Side-chain replacements in a minibinder against a YciI family protein

A surface rich in alanine and proline offers a binder few side chains to grip or to pair with in hydrogen bonds. The site on this target, a YciI family protein from Zoogloea sp., posed that problem: it consisted mainly of one helix and nearby loops, with polar and charged groups scattered among small nonpolar ones. All structures and outcomes described here were computed predictions, and none was measured.

Target sequence: MRFLIIVKAGAEPEAGTPPDPDLTAAMAEFHAALARDGALLDAASLAPDAEGWCIRYGEAGPRVEVGGFDEPGQRISGYTLIQARSGDEALEWARRFPTPHGASRPAQIEVHPVLGPADPHPGRQA

Starting sequence of the 66-residue minibinder: SLTAEDLERLLRELGIPRYAASYIVQGFREGRTKEERLRNVRKIIPRLGMIPPEAEEEIERRIRES

In silico complex, binder last:
């Protein structure tokens, strides 16, 4: 079974925010542990919201905005895709996710089962 | 001077997996001075647990010489 771990950060780091090499090292250790177990399928940090786009749908059709991810504490800052035997195993991995102090602390970490071909296929949402 | 792209190329030549190389490059970028870059990289490599000693020596040598 595949699971997507999503990091929801708080605010964007302000210009001049110092780097956190201890967090970088802790993240390296976490992903190395996943890799040693054969559980790591993919992982990446995402660029700041200002480097992305939001497409909003209204009566006049789609509208593209630079950035436009408006919800504080809902910014996706990174993801980790894992292979696990169960939701319990996936959650155990997620509990080991590094928990930095202060401004680097994520608002939340979400764990999403990824549907396979045999799973119920939800209808596409409009 | 050594760029993050030069380091990434070296890591690929050394056979280091992409996820591990990404963390080494990130530690390098987080340093403002040669000394900070070496400190950060030395902190990360043992945590990865799969970097051969000779590869670590080559990485550090390249940073020192930059």
């Amino acid at each position: 079974m595949r699971f997507l771990i999503i990091v929801k950060a708080g605010a964007e780091p302000e210009a001049g925010t110092p780097p956190d090499p201890d967090l970088t090292a802790a993240m390296a250790e976490f992903h190395a542990a996943l890799a040693r177990d054969g559980a790591l399928l993919d992982a990446a940090s995402l660029a700041p919201d200002a480097e992305g786009w939001c497409i909003r749908y209204g009566e006049a059709g789609p509208r593209v905005e630079v950035g436009g991810f408006d919800e504080p504490g809902q910014r996706i800052s990174g993801y980790t895709l894992i292979q696990a035997r169960s939701g319990d195993e996936a959650l155990e991995w997620a509990r080991r996710f590094p928990t930095p102090h202060g401004a680097s602390r994520p608002a939340q970490i979400e764990v999403h089962p990824v549907l396979g071909p045999a799973d119920p296929h939800p209808g596409r949402q409009a | 001077s050594l760029t993050a792209e030069d380091l990434e190329r070296l890591l690929r030549e050394l056979g280091i997996p992409r996820y591990a190389a990404s963390y080494i490059v990130q530690g390098f970028r987080e340093g403002r001075t040669k000394e900070e870059r070496l400190r950060n990289v030395r902190k990360i490599i043992p945590r990865l647990g799969m970097i051969p000693p000779e590869a670590e020596e080559e990485i550090e040598r390249r940073i020192r010489e930059s």

The binder faced the site with its second helix, bearing Y19, Y23, Q26 and E30, and its third, bearing N40, K43, I44, R47 and L48. Each variant was made from, and compared with, the best design up to that point, called the working design.

If R was changed to A at position 47, the binder was predicted to bind better. The arginine had rested against target A25 and formed a salt bridge with target E29, whereas alanine kept only the A25 contact. The contacts alone did not explain the gain, although an exposed salt bridge often does little more than repay the cost of shedding water. The replacement was kept.

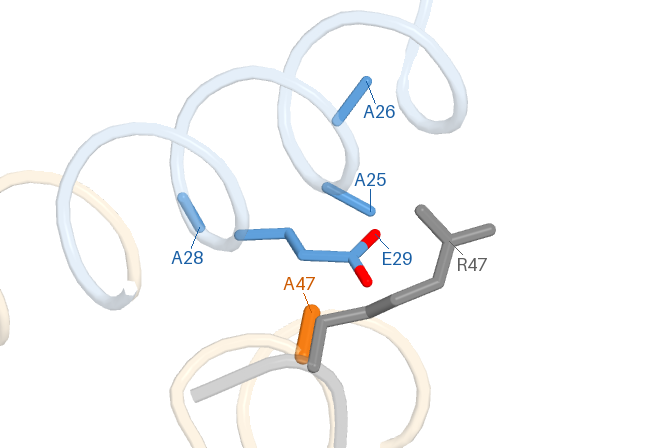
R to A at position 47 near target A25 and E29, with the old side chain gray, the new one orange and target residues blue. Here and below, any dashes link polar atoms that lie close in one sampled model; only those that persist from model to model count as bonds in the text.

Together, E to Q at position 30 and A to K at position 47 strengthened predicted binding. Glutamine preserved the glutamate's contact with target P19 and hydrogen bond to target T24 without its charge, while lysine restored a salt bridge to target E29. Neither could be credited separately, and both entered the working design.

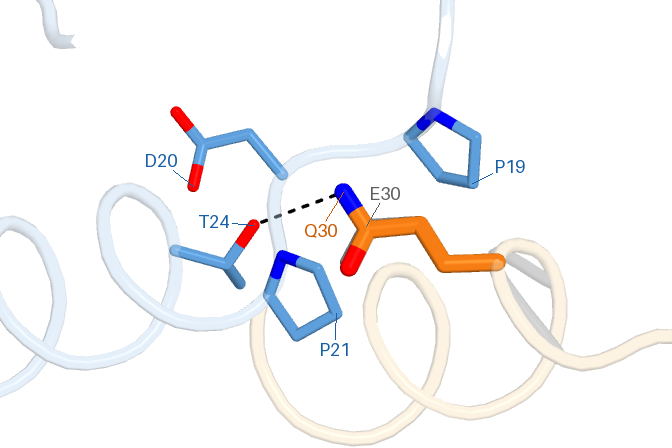
E to Q at position 30, with target P19, P21 and T24.

For Y to L at position 19 with K to F at position 43, the direction of predicted binding was steeply downward. Tyrosine had spanned target H31, A32, A35 and L40, but leucine reached only H31 and A43. Phenylalanine lay against target D22 and A25 without the lysine's salt bridge to D22, and binder K47 lost touch with target A25. The pair was discarded.

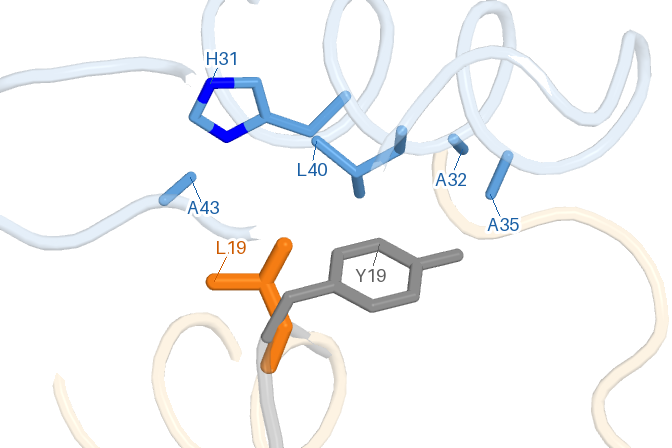
Y to L at position 19, with target H31, A32, A35, L40 and A43.

The binder bearing G to T at position 27 was expected to engage the target far less tightly than the working design. Glycine had only grazed target T24, and with threonine the binder could not be placed reliably. A branched side chain probably did not fit where the helices approached closely, and glycine stayed.

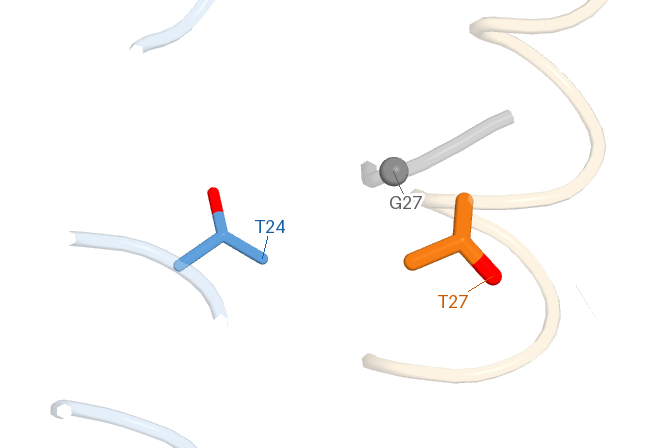
G to T at position 27, beside target T24.

Against the target, the variant with Q to Y at position 26 and Q to F at position 30 performed far worse in prediction. Binder Q26 had touched target T24, while Q30 had hydrogen-bonded to it and touched target P19. No dependable complex emerged with the two rings, which may have crowded this region. Neither was kept.

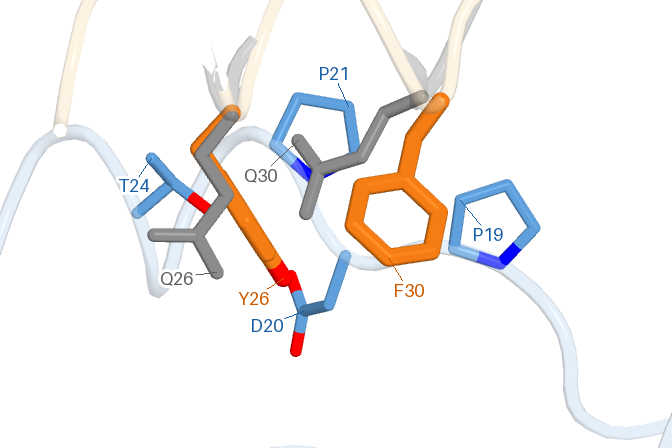
Q to Y at position 26 and Q to F at position 30, overlaid on the earlier design's pose near target P19 and T24.

If Y was changed to S at position 23, the binder was predicted to bind about equally well. Tyrosine had contacted target M27, A28 and H31 and hydrogen-bonded to H31, whereas serine touched only A28. The ring's extensive contacts apparently brought little net benefit. With nothing gained, the working design retained tyrosine.

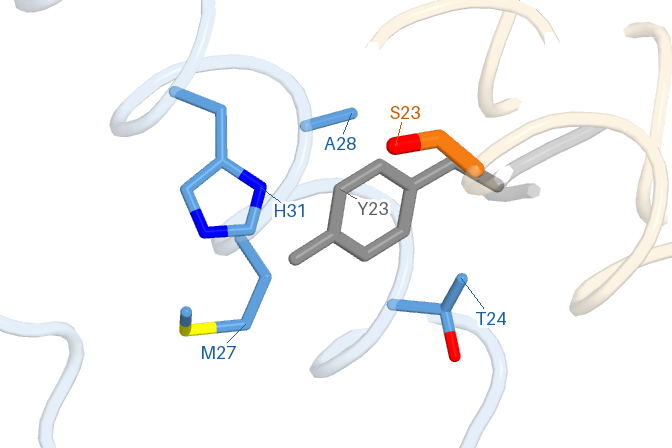
Y to S at position 23, with target M27, A28 and H31.

The replacement of Y to W at position 19 strengthened modelled binding. Tryptophan met the same target residues as tyrosine, namely H31, A32, A35 and L40. Its larger ring system plausibly covered this mostly nonpolar patch more fully, and it was carried forward.

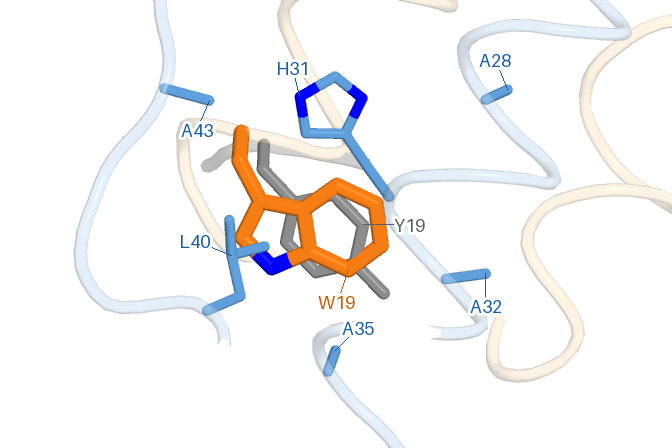
Y to W at position 19, with target H31, A32, A35 and L40.

With Q to H at position 30, predicted binding moved sharply downward. Glutamine had lain against target P19 and P21 and hydrogen-bonded to T24. Histidine instead touched target P18 and P21 and bonded to the backbone of P19. This new bond seemed a poor substitute for the one to the threonine, and glutamine remained.

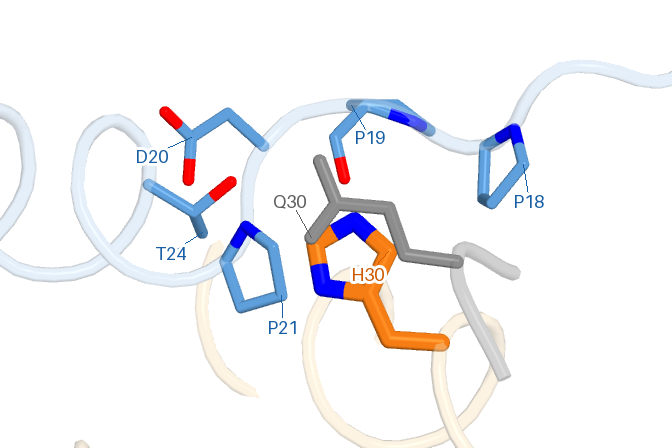
Q to H at position 30, with target P18, P19, P21 and T24.

The binder bearing Q to Y at position 26 alone was predicted to hold the target far less tightly. Tyrosine kept the contact and hydrogen bond with target T24 and added P19, while binder Y23 gained contacts with target T24 and the M27 backbone. However, binder Q30 lost its hydrogen bond to target T24, N40 its contact with target P21, and K43 its salt bridge to target D22. The ring appeared to fit at its neighbours' expense and was rejected.

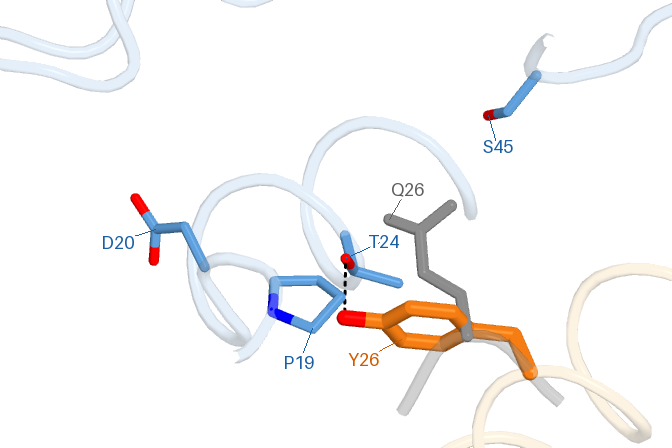
Q to Y at position 26, with target P19 and T24.

Against the target, the variant with W to L at position 19 was computed to perform worse than the working design. Leucine again touched target H31 and A43, giving up A32, A35 and L40. This suggested that the patch called for a broad side chain as well as a nonpolar one, and tryptophan stayed.

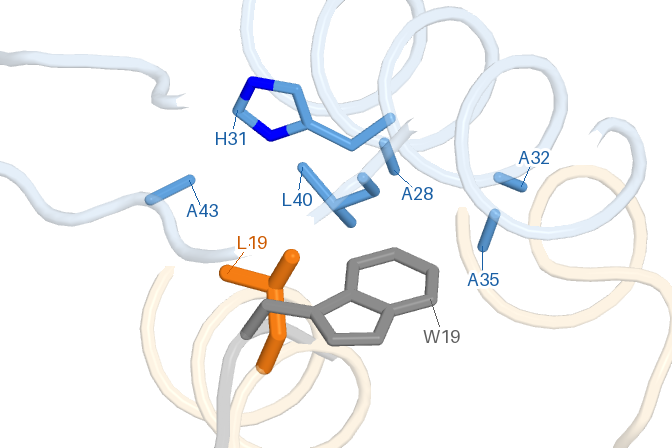
W to L at position 19, with target H31, A32, A35, L40 and A43.

If K was changed to Y at position 47, binding was expected to be far worse. In the working design, lysine lay along target A25 and E29, but tyrosine yielded no trustworthy arrangement. A rigid ring was perhaps harder to accommodate than alanine or a flexible chain, and it was dropped.

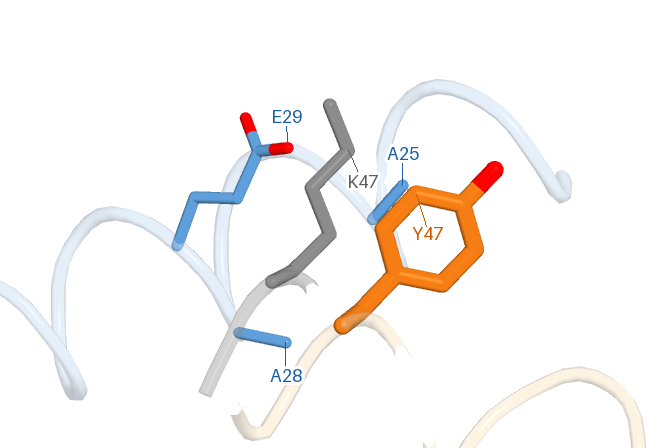
K to Y at position 47, with target A25, A28 and E29.

The replacement of L to Y at position 48 greatly weakened predicted binding. Both side chains touched target A28, but with tyrosine, binder K47 gained a backbone hydrogen bond to target R36 and binder K43 left target A25. The added bulk may have disturbed the seating of the third helix. Leucine was retained.

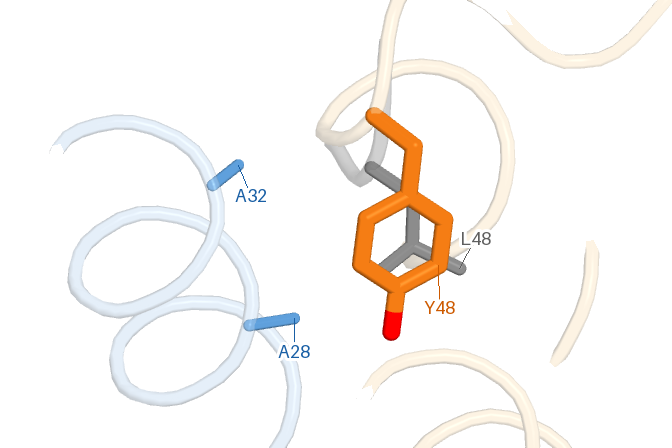
L to Y at position 48, with target A28 and A32.

For N to F at position 40 with K to R at position 43, computed binding went strongly downward. Phenylalanine touched target P21 as asparagine had, and arginine kept the salt bridge to target D22 while losing the lysine's contact with A25. These modest differences did not account for so large a fall. Both replacements were set aside.

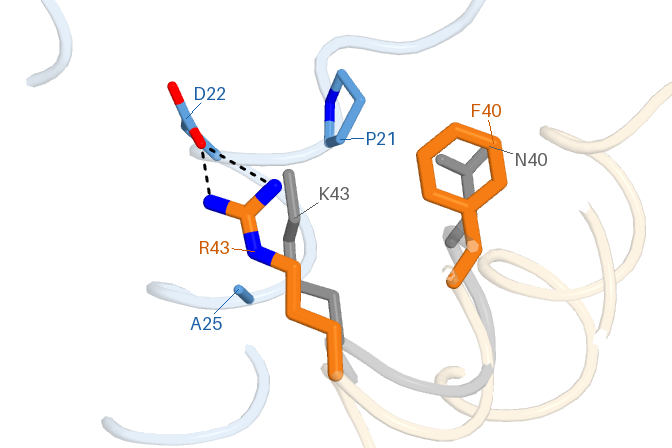
N to F at position 40 and K to R at position 43, with target P21, D22 and A25.

The binder bearing N to R at position 40 engaged the target far less tightly in prediction. Asparagine had rested on target P21, whereas arginine found no lasting partner. Binder Q26 also lost its packing against target T24, Q30 its hydrogen bond to that residue, and K43 its salt bridge to target D22. The long, charged chain seemed to unsettle this end of the interface and was not kept.

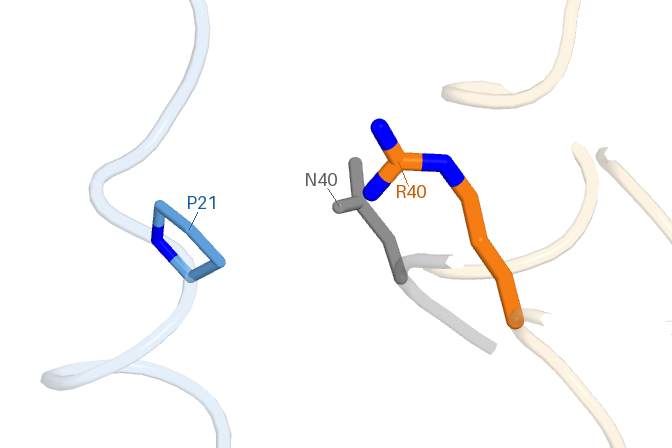
N to R at position 40, beside target P21.

The variant with W to S at position 19 and N to F at position 40 was predicted to perform far worse against the target. Serine hydrogen-bonded to target H31 and touched A43 but abandoned A32, A35 and L40, while phenylalanine scarcely reached target P21. The binder shifted, bringing its P17 onto target A35 and L40 and its Y23 onto target T24. It lost the hydrogen bonds from its Y23 and Q30 and the contact of its K43 with target A25. Either replacement could have contributed, and neither was adopted.

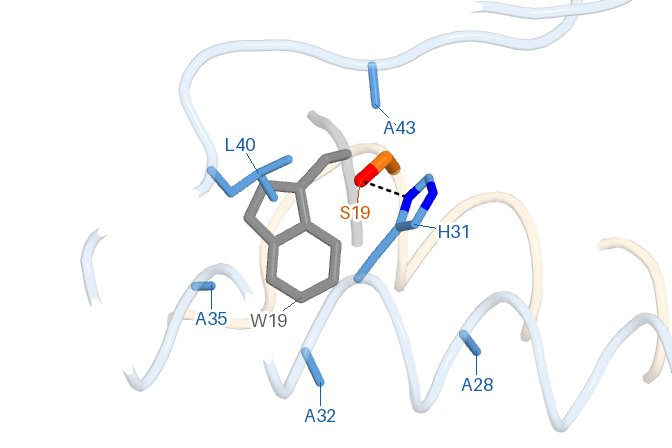
W to S at position 19, with target H31, A35, L40 and A43.

If Y to E at position 23 was combined with L to F at position 48, the binder was expected to bind far worse. Tyrosine had covered target M27, A28 and H31, and leucine had shared A28, but the variant had no reliable placement. A charge against nonpolar surface, an oversized ring or both might have been responsible. The working design stood.

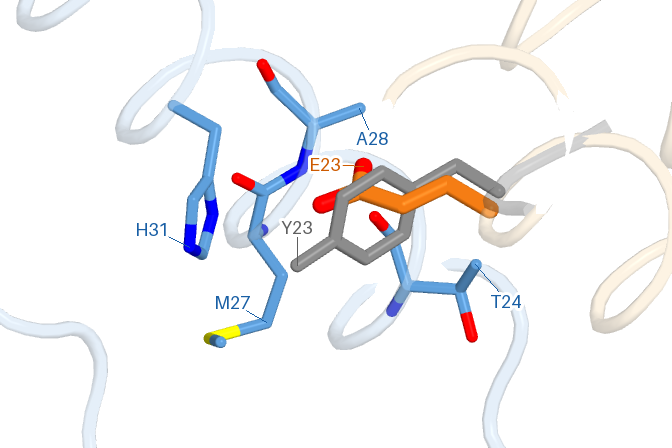
Y to E at position 23, overlaid on the earlier design's pose near target M27, A28 and H31.

The replacement of Q to G at position 26 severely weakened modelled binding. Glutamine had touched and hydrogen-bonded to target T24, and with glycine no convincing complex was obtained. Glycine removed that side chain and may also have loosened the second helix, so glutamine was preserved.

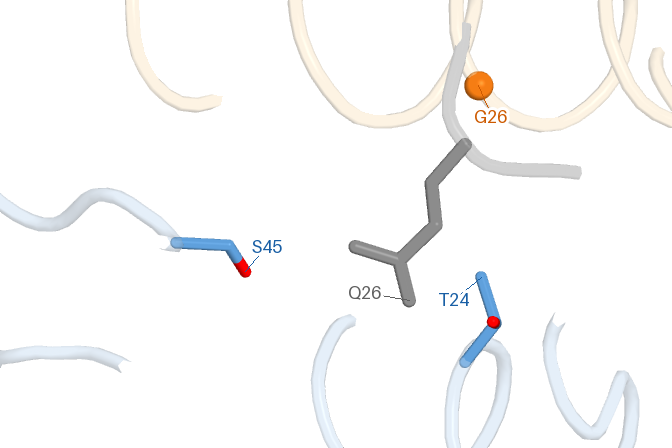
Q to G at position 26, with target T24 and S45.

With Q to S at position 30, the predicted direction of binding was downward. Serine still touched target P19 but lost P21 and the hydrogen bond to T24, although binder Y23 gained contact with that threonine. As with histidine, the result suggested that glutamine's reach to target T24 mattered. Serine was not adopted.

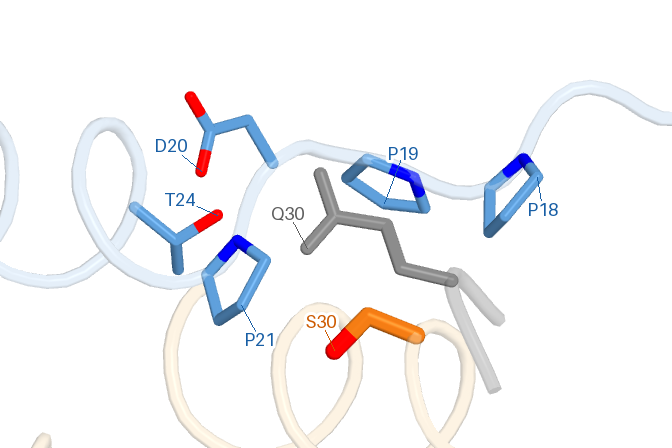
Q to S at position 30, with target P19, P21 and T24.

The binder bearing K to L at position 43 and K to A at position 47 was predicted to engage the target more tightly than the working design. Leucine gave up the salt bridge to target D22 and nestled against P21, D22 and A25. Alanine kept target A25 and released E29, and binder Y23 gained target T24. Compact nonpolar groups plausibly suited this proline and alanine surface, though their separate effects were unknown. Both were kept.

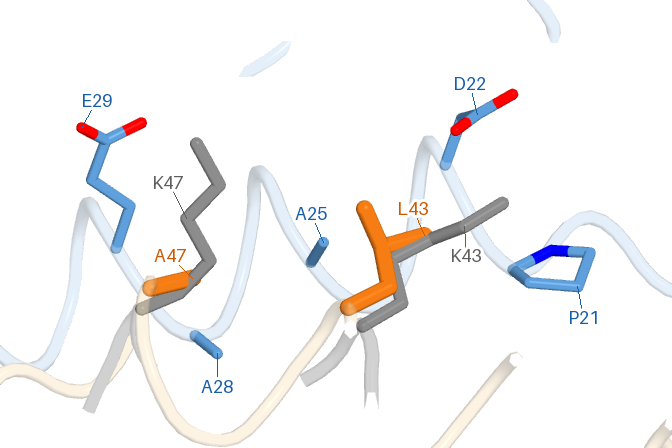
K to L at position 43 and K to A at position 47, with target P21, D22, A25 and E29.

This variant was the best overall, with predicted binding far better than that of the start and a confidently modelled interface. It differed from the starting binder in carrying W19, Q30, L43 and A47.

Final sequence: SLTAEDLERLLRELGIPRWAASYIVQGFRQGRTKEERLRNVRLIIPALGMIPPEAEEEIERRIRES

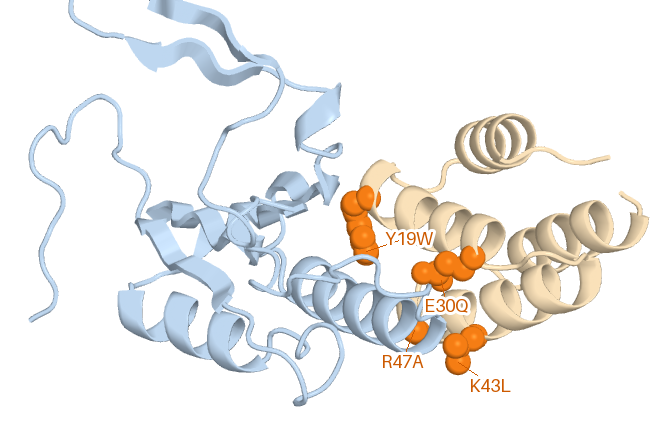
The whole final complex, with the target pale blue, the binder pale orange and side chains that differ from the start as orange spheres.

On the binder's second helix, the predictions favored a broad aromatic side chain at position 19, preferably tryptophan, over target H31, A32, A35 and L40. Around target T24 they favored glutamines at positions 26 and 30 and glycine at 27. Binder Y23 made extensive contacts, yet serine served about as well.

On the third helix, they favored asparagine at position 40 beside target P21, and the nonpolar set L43, I44, A47 and L48 along the stretch from target P21 to A28, although I44 was never varied. Salt bridges to target D22 and E29 appeared dispensable. The predictions argued against leucine at position 19, glycine or tyrosine at 26, threonine at 27, histidine or serine at 30, arginine at 40, and tyrosine at 47 or 48. Of the places where a larger ring was tried, only position 19 rewarded it.